Client: The target is altronate dehydratase from Halobacteria: MSSPEGREEPAALGERFDAYRRDDGGVGVRNRVLVVPSVICSHVVAERVADASDRAVCVPHDHGCGQIGADHEQTERTLLNLARNPNVTGATVVGLGCEHLQSGPFAERIGEHGVPVRETAIQDAGGTEAALDAGVEATGNLADAAAAADRTDAALADLTVGVVSSDLSPSSSEVADPLVGKTVDALVDAGARVVVAGTERLVPHRDAAADRAASPAVAEATRSAGDRDAGRPSNAKRVARRAEVAEFDEVVGTWGNAEVAEFVPYGGRATIDGGLALVDSPSRFEEAATALAAAGASVVVHVTADGITTGHPVVPILKVTGDGTTAAALGDDIDVDARTADSDELLSELLRVAAGGRTASEAHGLTAFAINRVGPSL

The starting design is a 64-residue minibinder: SPEAVLEAILQFVTPEQQKEVRRIYKQEAKYFKKKSKGKGEEEIEKEYNKFKYRFQRRSQDIRD

Computed backbone of the complex, before any changes:
Amino acid sequence: MSSPEGREEPAALGERFDAYRRDDGGVGVRNRVLVVPSVICSHVVAERVADASDRAVCVPHDHGCGQIGADHEQTERTLLNLARNPNVTGATVVGLGCEHLQSGPFAERIGEHGVPVRETAIQDAGGTEAALDAGVEATGNLADAAAAADRTDAALADLTVGVVSSDLSPSSSEVADPLVGKTVDALVDAGARVVVAGTERLVPHRDAAADRAASPAVAEATRSAGDRDAGRPSNAKRVARRAEVAEFDEVVGTWGNAEVAEFVPYGGRATIDGGLALVDSPSRFEEAATALAAAGASVVVHVTADGITTGHPVVPILKVTGDGTTAAALGDDIDVDARTADSDELLSELLRVAAGGRTASEAHGLTAFAINRVGPSL
Amino acid sequence: SPEAVLEAILQFVTPEQQKEVRRIYKQEAKYFKKKSKGKGEEEIEKEYNKFKYRFQRRSQDIRD
């Protein structure tokens, strides 16, 4: 299907829409101010700051001031790359003050990537209400600048599309995941970048996953991550257990047929211009959507048999189910019924969302957010 | 009520599973309250049935 002439391309791939082209080349489909609490203690202020502006969103995480080691590095990397997401036009960092050095240097790191950034810390401002007032003013100024931003012409092939499939239920592996995989093939063939999450499914299949790599370096990274995860003393998660009894092709149906051109650590940013990248993330929606947004996704496709309704503060989430009971019970909370849709219809839904159409989760405003923990945890 | 559904389900899971069930409950109950705010009785019942469906479905998935 990969033809230089673009033969047999779905109509949605040829359509144009107005988008936000960022200085680093990323193409956003929203234009949001991100309010970032640098520690859990400041997240209440950050949420109140974000609530004061329709253009602002908060990424409330539960990592504390004393976080150190691998979890601290992963949390900071994730927050930085969320601020760099192509849907983000500027950031307000809200710190506590006992961590003042962290919030200040963190804001500087954001600014070094060309993202407009402001910073306030509760202790430096003279208390919670003063920090709130300063944050609201800073965010309002960023939101006013965002409102004036020009949009430019783009196509779906200019986007990074994220993919997470949450459960490996039969309706996902047999119905929804293959539909998404065909859609991923069409996007990659057109030159788009696709980032996929859910690496715990690869533990019983790490050799096959490494064989999908486009280069020895990616194969080594994929195998090393699988060897790391296989050596952990833990009970297998539901997805990992289902993957043990499934064939590799069923486990990675959302990958389509492309080679894996890049392996991206959790909270890291994808660096290839197009093709398929594997993101080192669990399949649980909150952690995966965050990793996909940090990797640079402008929109995320989420397969859910259970009807997980929530969206994400940074990226629009397109909900796909192959489960007929879920589709019937939760129809207005699901964007695509994989039992009746084909890949052209899924591409048309991606186009609608990219052009400014709201997803079901955006319409009801229910979001969830989490950053994965490196230590022994679920 | 949402609490009654929670208590019924908790009787059938292990102590380790109860933690995850309670986490799911908090999330689903919050969403039910948000979607039901300012709605009439018919729409509240519709949203309550969605709450029960998602909570039961996600709780059964934990036990698998």

What does the site look like?

Consultant: It mixes charged and nonpolar patches. The target offers basic Arg238, Arg242 and Arg284, acidic Glu286, Asp306, Asp323, Asp332 and Asp333, and nonpolar surface at Ile308, Ala329, Leu330 and Leu366.

From the binder's third helix, Tyr53 lies against target Ala329 and Leu330, while Lys50, Arg54 and Arg57 pair with target aspartates. From its second helix, Glu20 and Gln27 reach target Arg284 and Glu286, and Tyr31 and Lys34 rest on target Leu366. Every structure here is computed, and every verdict on binding is a prediction from a modelled interface, not a measurement.

Client: What does p.Asp61Ser do, near the end of the third helix?

Consultant: The predicted effect is positive. Binder Asp61 forms salt bridges with target Arg238 and Arg242, but it also holds a negative charge beside target Asp306. Serine gives up the bridges and hydrogen-bonds to both Arg238 and Asp306. A small neutral hydroxyl probably suits this mixed patch because it can engage either charge without repulsion. This variant becomes the reference, the design that further substitutions are made on and compared with.

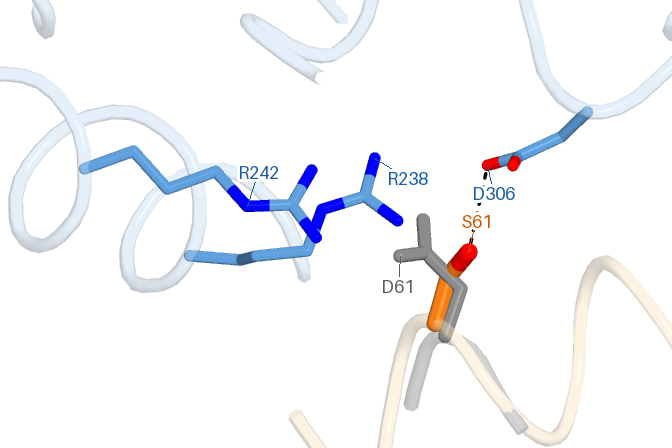
The substitution p.Asp61Ser beside target Arg238, Arg242 and Asp306, with the old side chain gray, the new one orange and target residues blue. Dashes in these pictures mark polar contacts in a single prediction; some don't hold up in repeat predictions, and the text doesn't count them.

Client: What about p.Glu7Gln + p.Lys19Glu, in the first and second helices?

Consultant: Predicted binding is about the same. Neither binder position has a steady contact with the target before or after, which may be why the altered charges matter little. The reference stays.

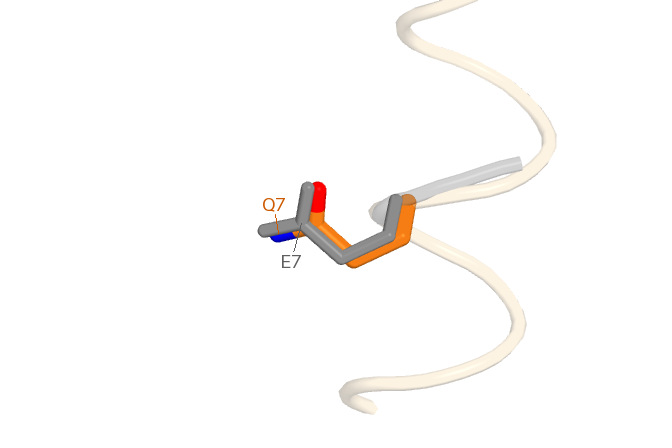
The substitution p.Glu7Gln, with no target residue close enough to draw.

Client: And p.Lys26Arg, in the second helix?

Consultant: The calculation has no clear preference. The positive charge is preserved, and neither side chain engages the target steadily. Elsewhere, binder Arg54 loses its salt bridge to target Asp333 at no evident cost. The reference keeps Lys26.

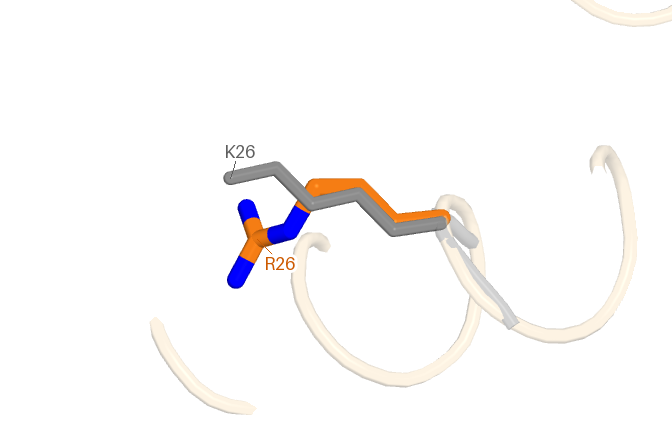
The substitution p.Lys26Arg, with no target residue within drawing range.

Client: How does p.Arg23Tyr + p.Ser61Gln fare, spanning the second and third helices?

Consultant: It comes out level with the reference in the prediction. Binder Arg23 bridges to target Glu286 but lies against the like-charged Arg284, whereas tyrosine only grazes them. Binder Gln61 trades serine's hydrogen bond to target Asp306 for simple packing, bonds to Arg242, and holds Arg238 through its own backbone. Binder Glu20 also exchanges its bridge to target Arg284 for a hydrogen bond to Ser234. Gains and losses may cancel, and the pair is not adopted.

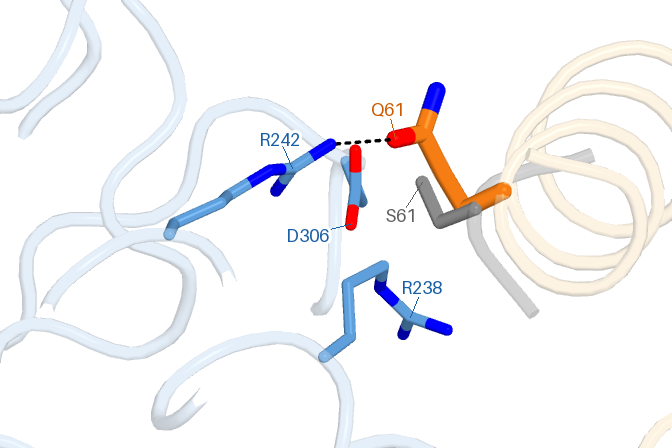
The substitution p.Ser61Gln among target Arg238, Arg242 and Asp306.

Client: What happens with p.Glu7Gln alone?

Consultant: The predicted effect is neutral. Neither the acid nor the amide at this first-helix position makes lasting contact with the target, so the reference retains Glu7.

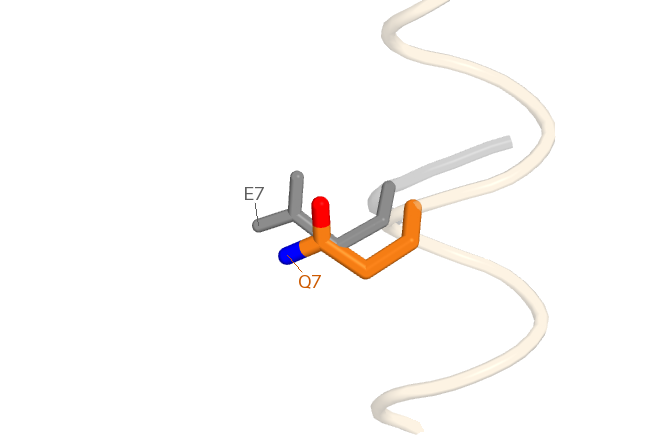
The substitution p.Glu7Gln on its own, with no target residue near enough to show.

Client: And p.Gln18Met, in the second helix?

Consultant: The variant is expected to bind about as well as the reference. Methionine is more hydrophobic, but like glutamine it finds no steady partner on the target. Binder Ser61 stops packing against target Arg238, with little apparent consequence. Gln18 stays.

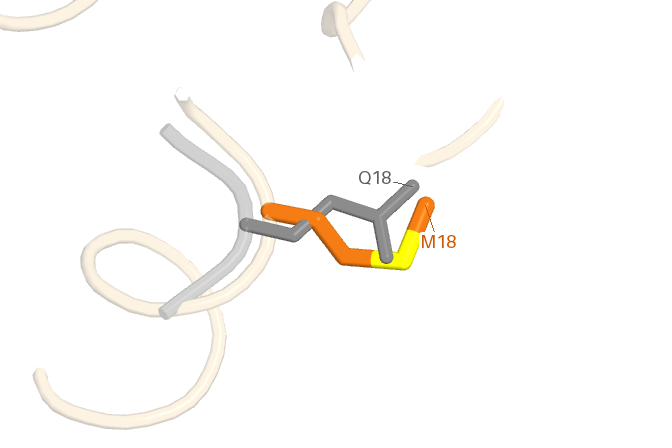
The substitution p.Gln18Met, with no target residue close enough to appear.

Client: What comes of p.Tyr31Gln + p.Lys35Leu, further along that helix?

Consultant: Predicted binding hardly changes. Binder Tyr31 touches target Thr310 and Leu366, and glutamine keeps only Leu366. Binder Leu35 covers target His364 and Leu366 as the lysine does. The pose shifts, with binder Gln27 losing its hydrogen bond to target Glu286, and binder Arg54 letting go of target Gly307 and Asp333. This patch seems to accept different side chains, but neither substitution is carried forward.

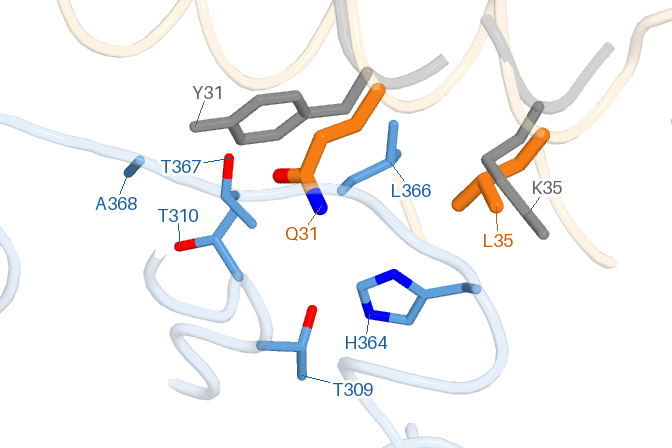
The substitutions p.Tyr31Gln + p.Lys35Leu near target Thr309, Thr310, His364, Leu366, Thr367 and Ala368.

Client: How about p.Glu20Leu + p.Tyr53Lys, in the second and third helices?

Consultant: That variant is expected to be a far weaker binder. In the reference, binder Glu20 pairs with target Arg284, while binder Tyr53 nestles against target Thr325, Thr326, Ala329 and Leu330 and hydrogen-bonds to the side chain and backbone of Thr326. The variant cannot be placed reliably on the target, so its contacts are unknown. Leucine cannot form a salt bridge and lysine lacks the ring and hydroxyl, so either could contribute. Both are dropped.

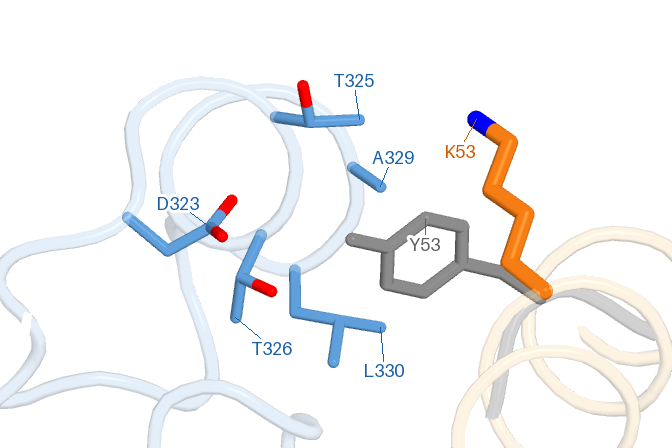
The substitution p.Tyr53Lys, with the variant laid onto the reference pose, beside target Asp323, Thr325, Thr326, Ala329 and Leu330.

Client: What does p.Lys34Val do, in the second helix?

Consultant: It is neither favored nor disfavored by the calculation. Valine leans on target Leu366 just as lysine does, suggesting that this contact uses the side chain's carbons and does not need its charge. The reference is unchanged.

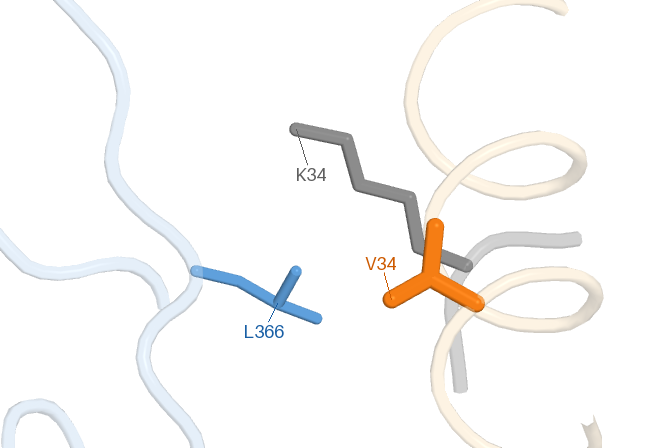
The substitution p.Lys34Val next to target Leu366.

Client: And p.Tyr53Glu, in the third helix?

Consultant: The predicted effect is strongly negative. Glutamate keeps none of tyrosine's packing or hydrogen bonds and finds no steady replacement. The pose moves, so that binder Lys50 loses target Leu330 and Asp333, and binder Lys35 loses target Leu366. This substitution isolates position 53 and suggests that the tyrosine is an anchor. A charged, flexible side chain of either sign probably fits this partly nonpolar surface poorly. Tyr53 stays.

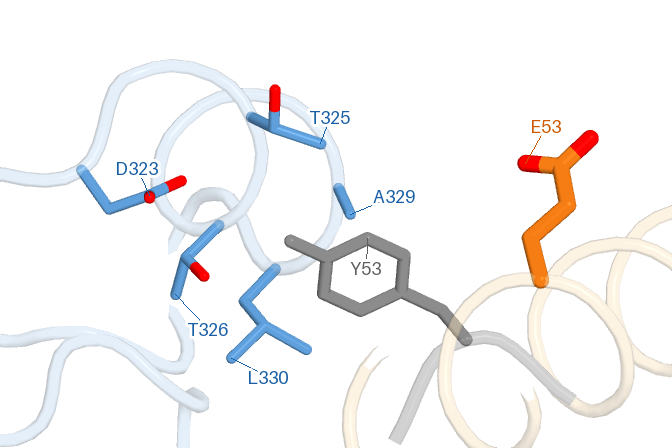
The substitution p.Tyr53Glu with target Asp323, Thr325, Thr326, Ala329 and Leu330.

Client: What about p.Tyr31Leu + p.Arg57Gln, in the second and third helices?

Consultant: Predicted binding is weaker. Binder Leu31 keeps target Leu366 and swaps Thr310 for His364, while neighboring binder lysines rearrange. Binder Arg57 bridges to target Asp306 and Asp323 and hydrogen-bonds to Thr326 and the backbone of Ala305. The shorter, neutral glutamine merely rests against Asp306. Losing that network is the likelier cause, since position 31 tolerates glutamine in another variant, but the two effects are not separated. The reference stands.

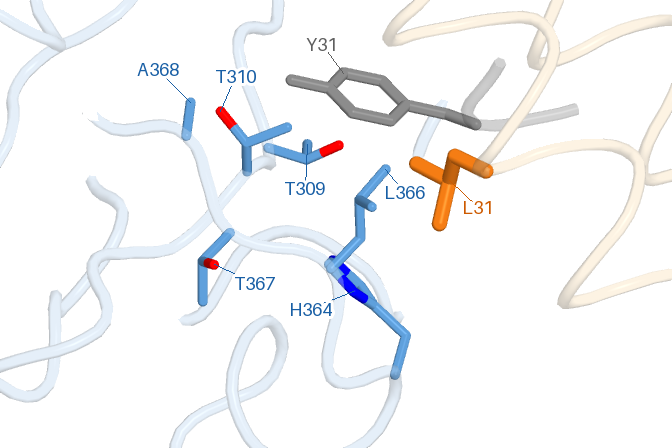
The substitution p.Tyr31Leu near target Thr309, Thr310, His364, Leu366, Thr367 and Ala368.

Client: How does p.Arg23Tyr + p.Ile62Val fare, in those same helices?

Consultant: It is favored by the calculation. Binder Tyr23 hydrogen-bonds to target Glu286, replacing arginine's salt bridge without putting a positive charge beside Arg284. Binder Val62 brushes target Arg238, where isoleucine has no steady contact. Arg238 also gains a salt bridge from binder Glu20, and now bonds to the backbone of binder Ser61 instead of its side chain. Binder Arg54 loses its bridge to target Asp333.

Relief of repulsion may help, but Tyr23 brings no net gain when paired with Gln61, so the credit belongs to the combination. This variant becomes the reference, with Ser61 retained.

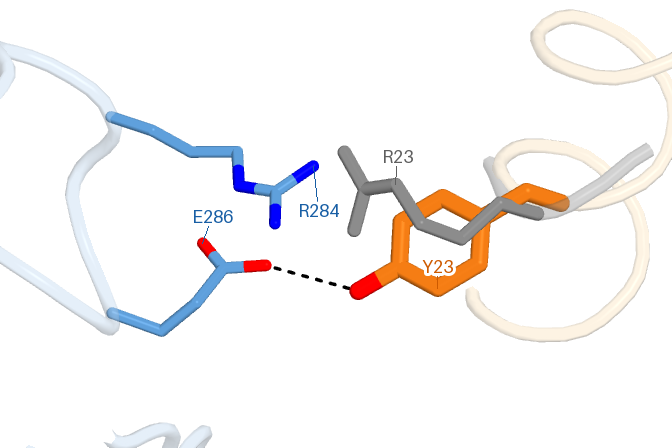
The substitution p.Arg23Tyr beside target Arg284 and Glu286.

Client: And p.Arg54Met + p.Ser61Ala, both in the third helix?

Consultant: The variant is expected to be a weaker binder than the new reference. Binder Met54 keeps arginine's contact with target Leu330 but not Gly307, and removes a positive charge near an acidic patch. Binder Ala61 preserves the backbone bond to target Arg238 but has no hydroxyl for Asp306. Binder Lys35 also trades its bond to the backbone of target His364 for a bridge to Asp333. Either substitution could be responsible, and neither is kept.

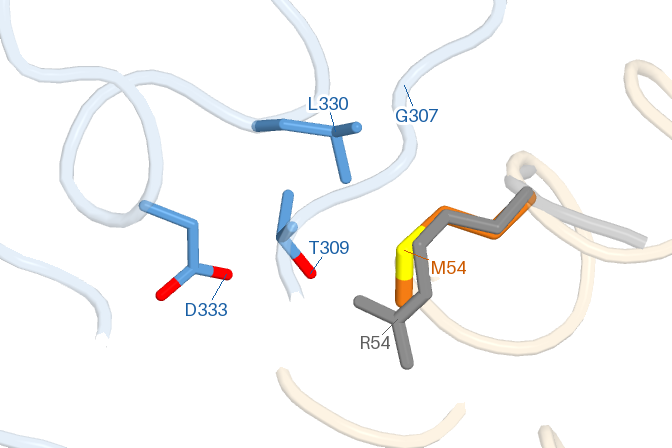
The substitution p.Arg54Met with target Gly307, Thr309, Leu330 and Asp333.

Client: What does p.Lys50Tyr + p.Arg58Val do, also in the third helix?

Consultant: It is heavily disfavored by the calculation. Binder Tyr50 spreads over target Ala329, Leu330, Asp332 and Asp333 and bonds to the backbone of Asp332, but forfeits lysine's salt bridge to Asp333. Binder Val58 loses arginine's packing against target Ile308 and scarcely reaches Asp306. Further away, binder Tyr23 and Gln27 lose their hydrogen bonds to target Glu286, and binder Lys35 again switches partners. The added packing apparently cannot offset these losses, though neither substitution can be blamed alone. The reference holds.

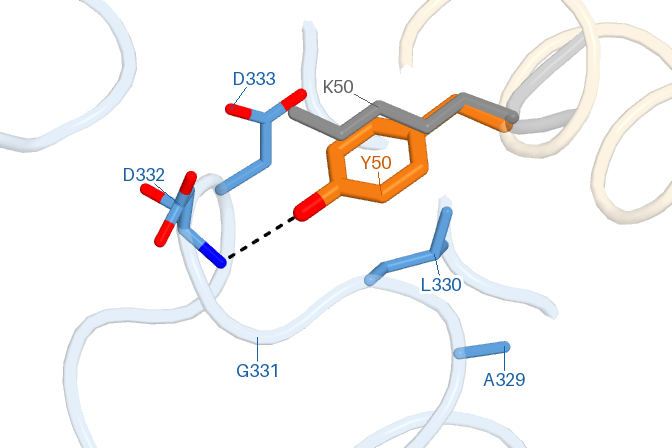
The substitution p.Lys50Tyr against target Ala329, Leu330, Gly331, Asp332 and Asp333.

Client: Which design comes out best overall?

Consultant: The one carrying p.Arg23Tyr + p.Asp61Ser + p.Ile62Val, which has a confidently modelled interface and is expected to be a stronger binder than the start: SPEAVLEAILQFVTPEQQKEVRYIYKQEAKYFKKKSKGKGEEEIEKEYNKFKYRFQRRSQSVRD

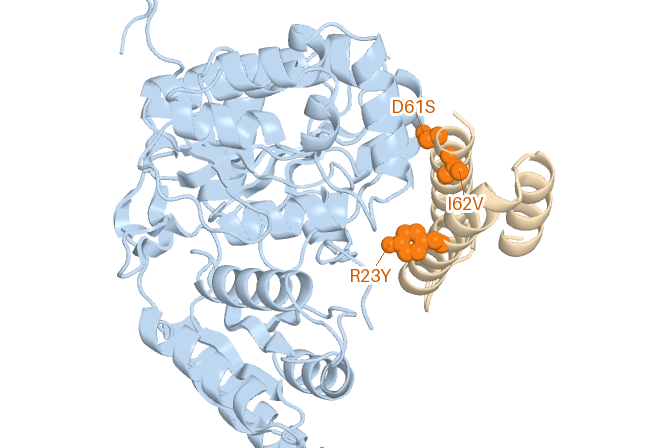
The whole final complex, with the target pale blue, the binder pale orange, and binder Tyr23, Ser61 and Val62 as orange spheres.

Client: So what does this target want from a binder?

Consultant: The predictions favor a third helix anchored by Tyr53, with its ring against target Ala329 and Leu330 and its hydroxyl at Thr326. Around it they favor long, positive side chains: Arg57 for target Asp306 and Asp323, Lys50 for Asp333, and Arg54 and Arg58 lying along Gly307, Leu330 and Ile308. Support for those comes only from paired substitutions. At binder position 61, they favor a small, neutral hydrogen-bond donor between target Arg238 and Asp306.

On the second helix, the favored design offers Tyr23 and Gln27 to target Glu286, with Tyr23 showing a gain only alongside Val62. Binder positions 31, 34 and 35 accept varied side chains that cover target Leu366, while the substitutions at 7, 18, 19 and 26 make little difference. The predictions argue against a charged residue at 53, an acid at 61, and trading away the third helix's basic side chains, even for extra packing.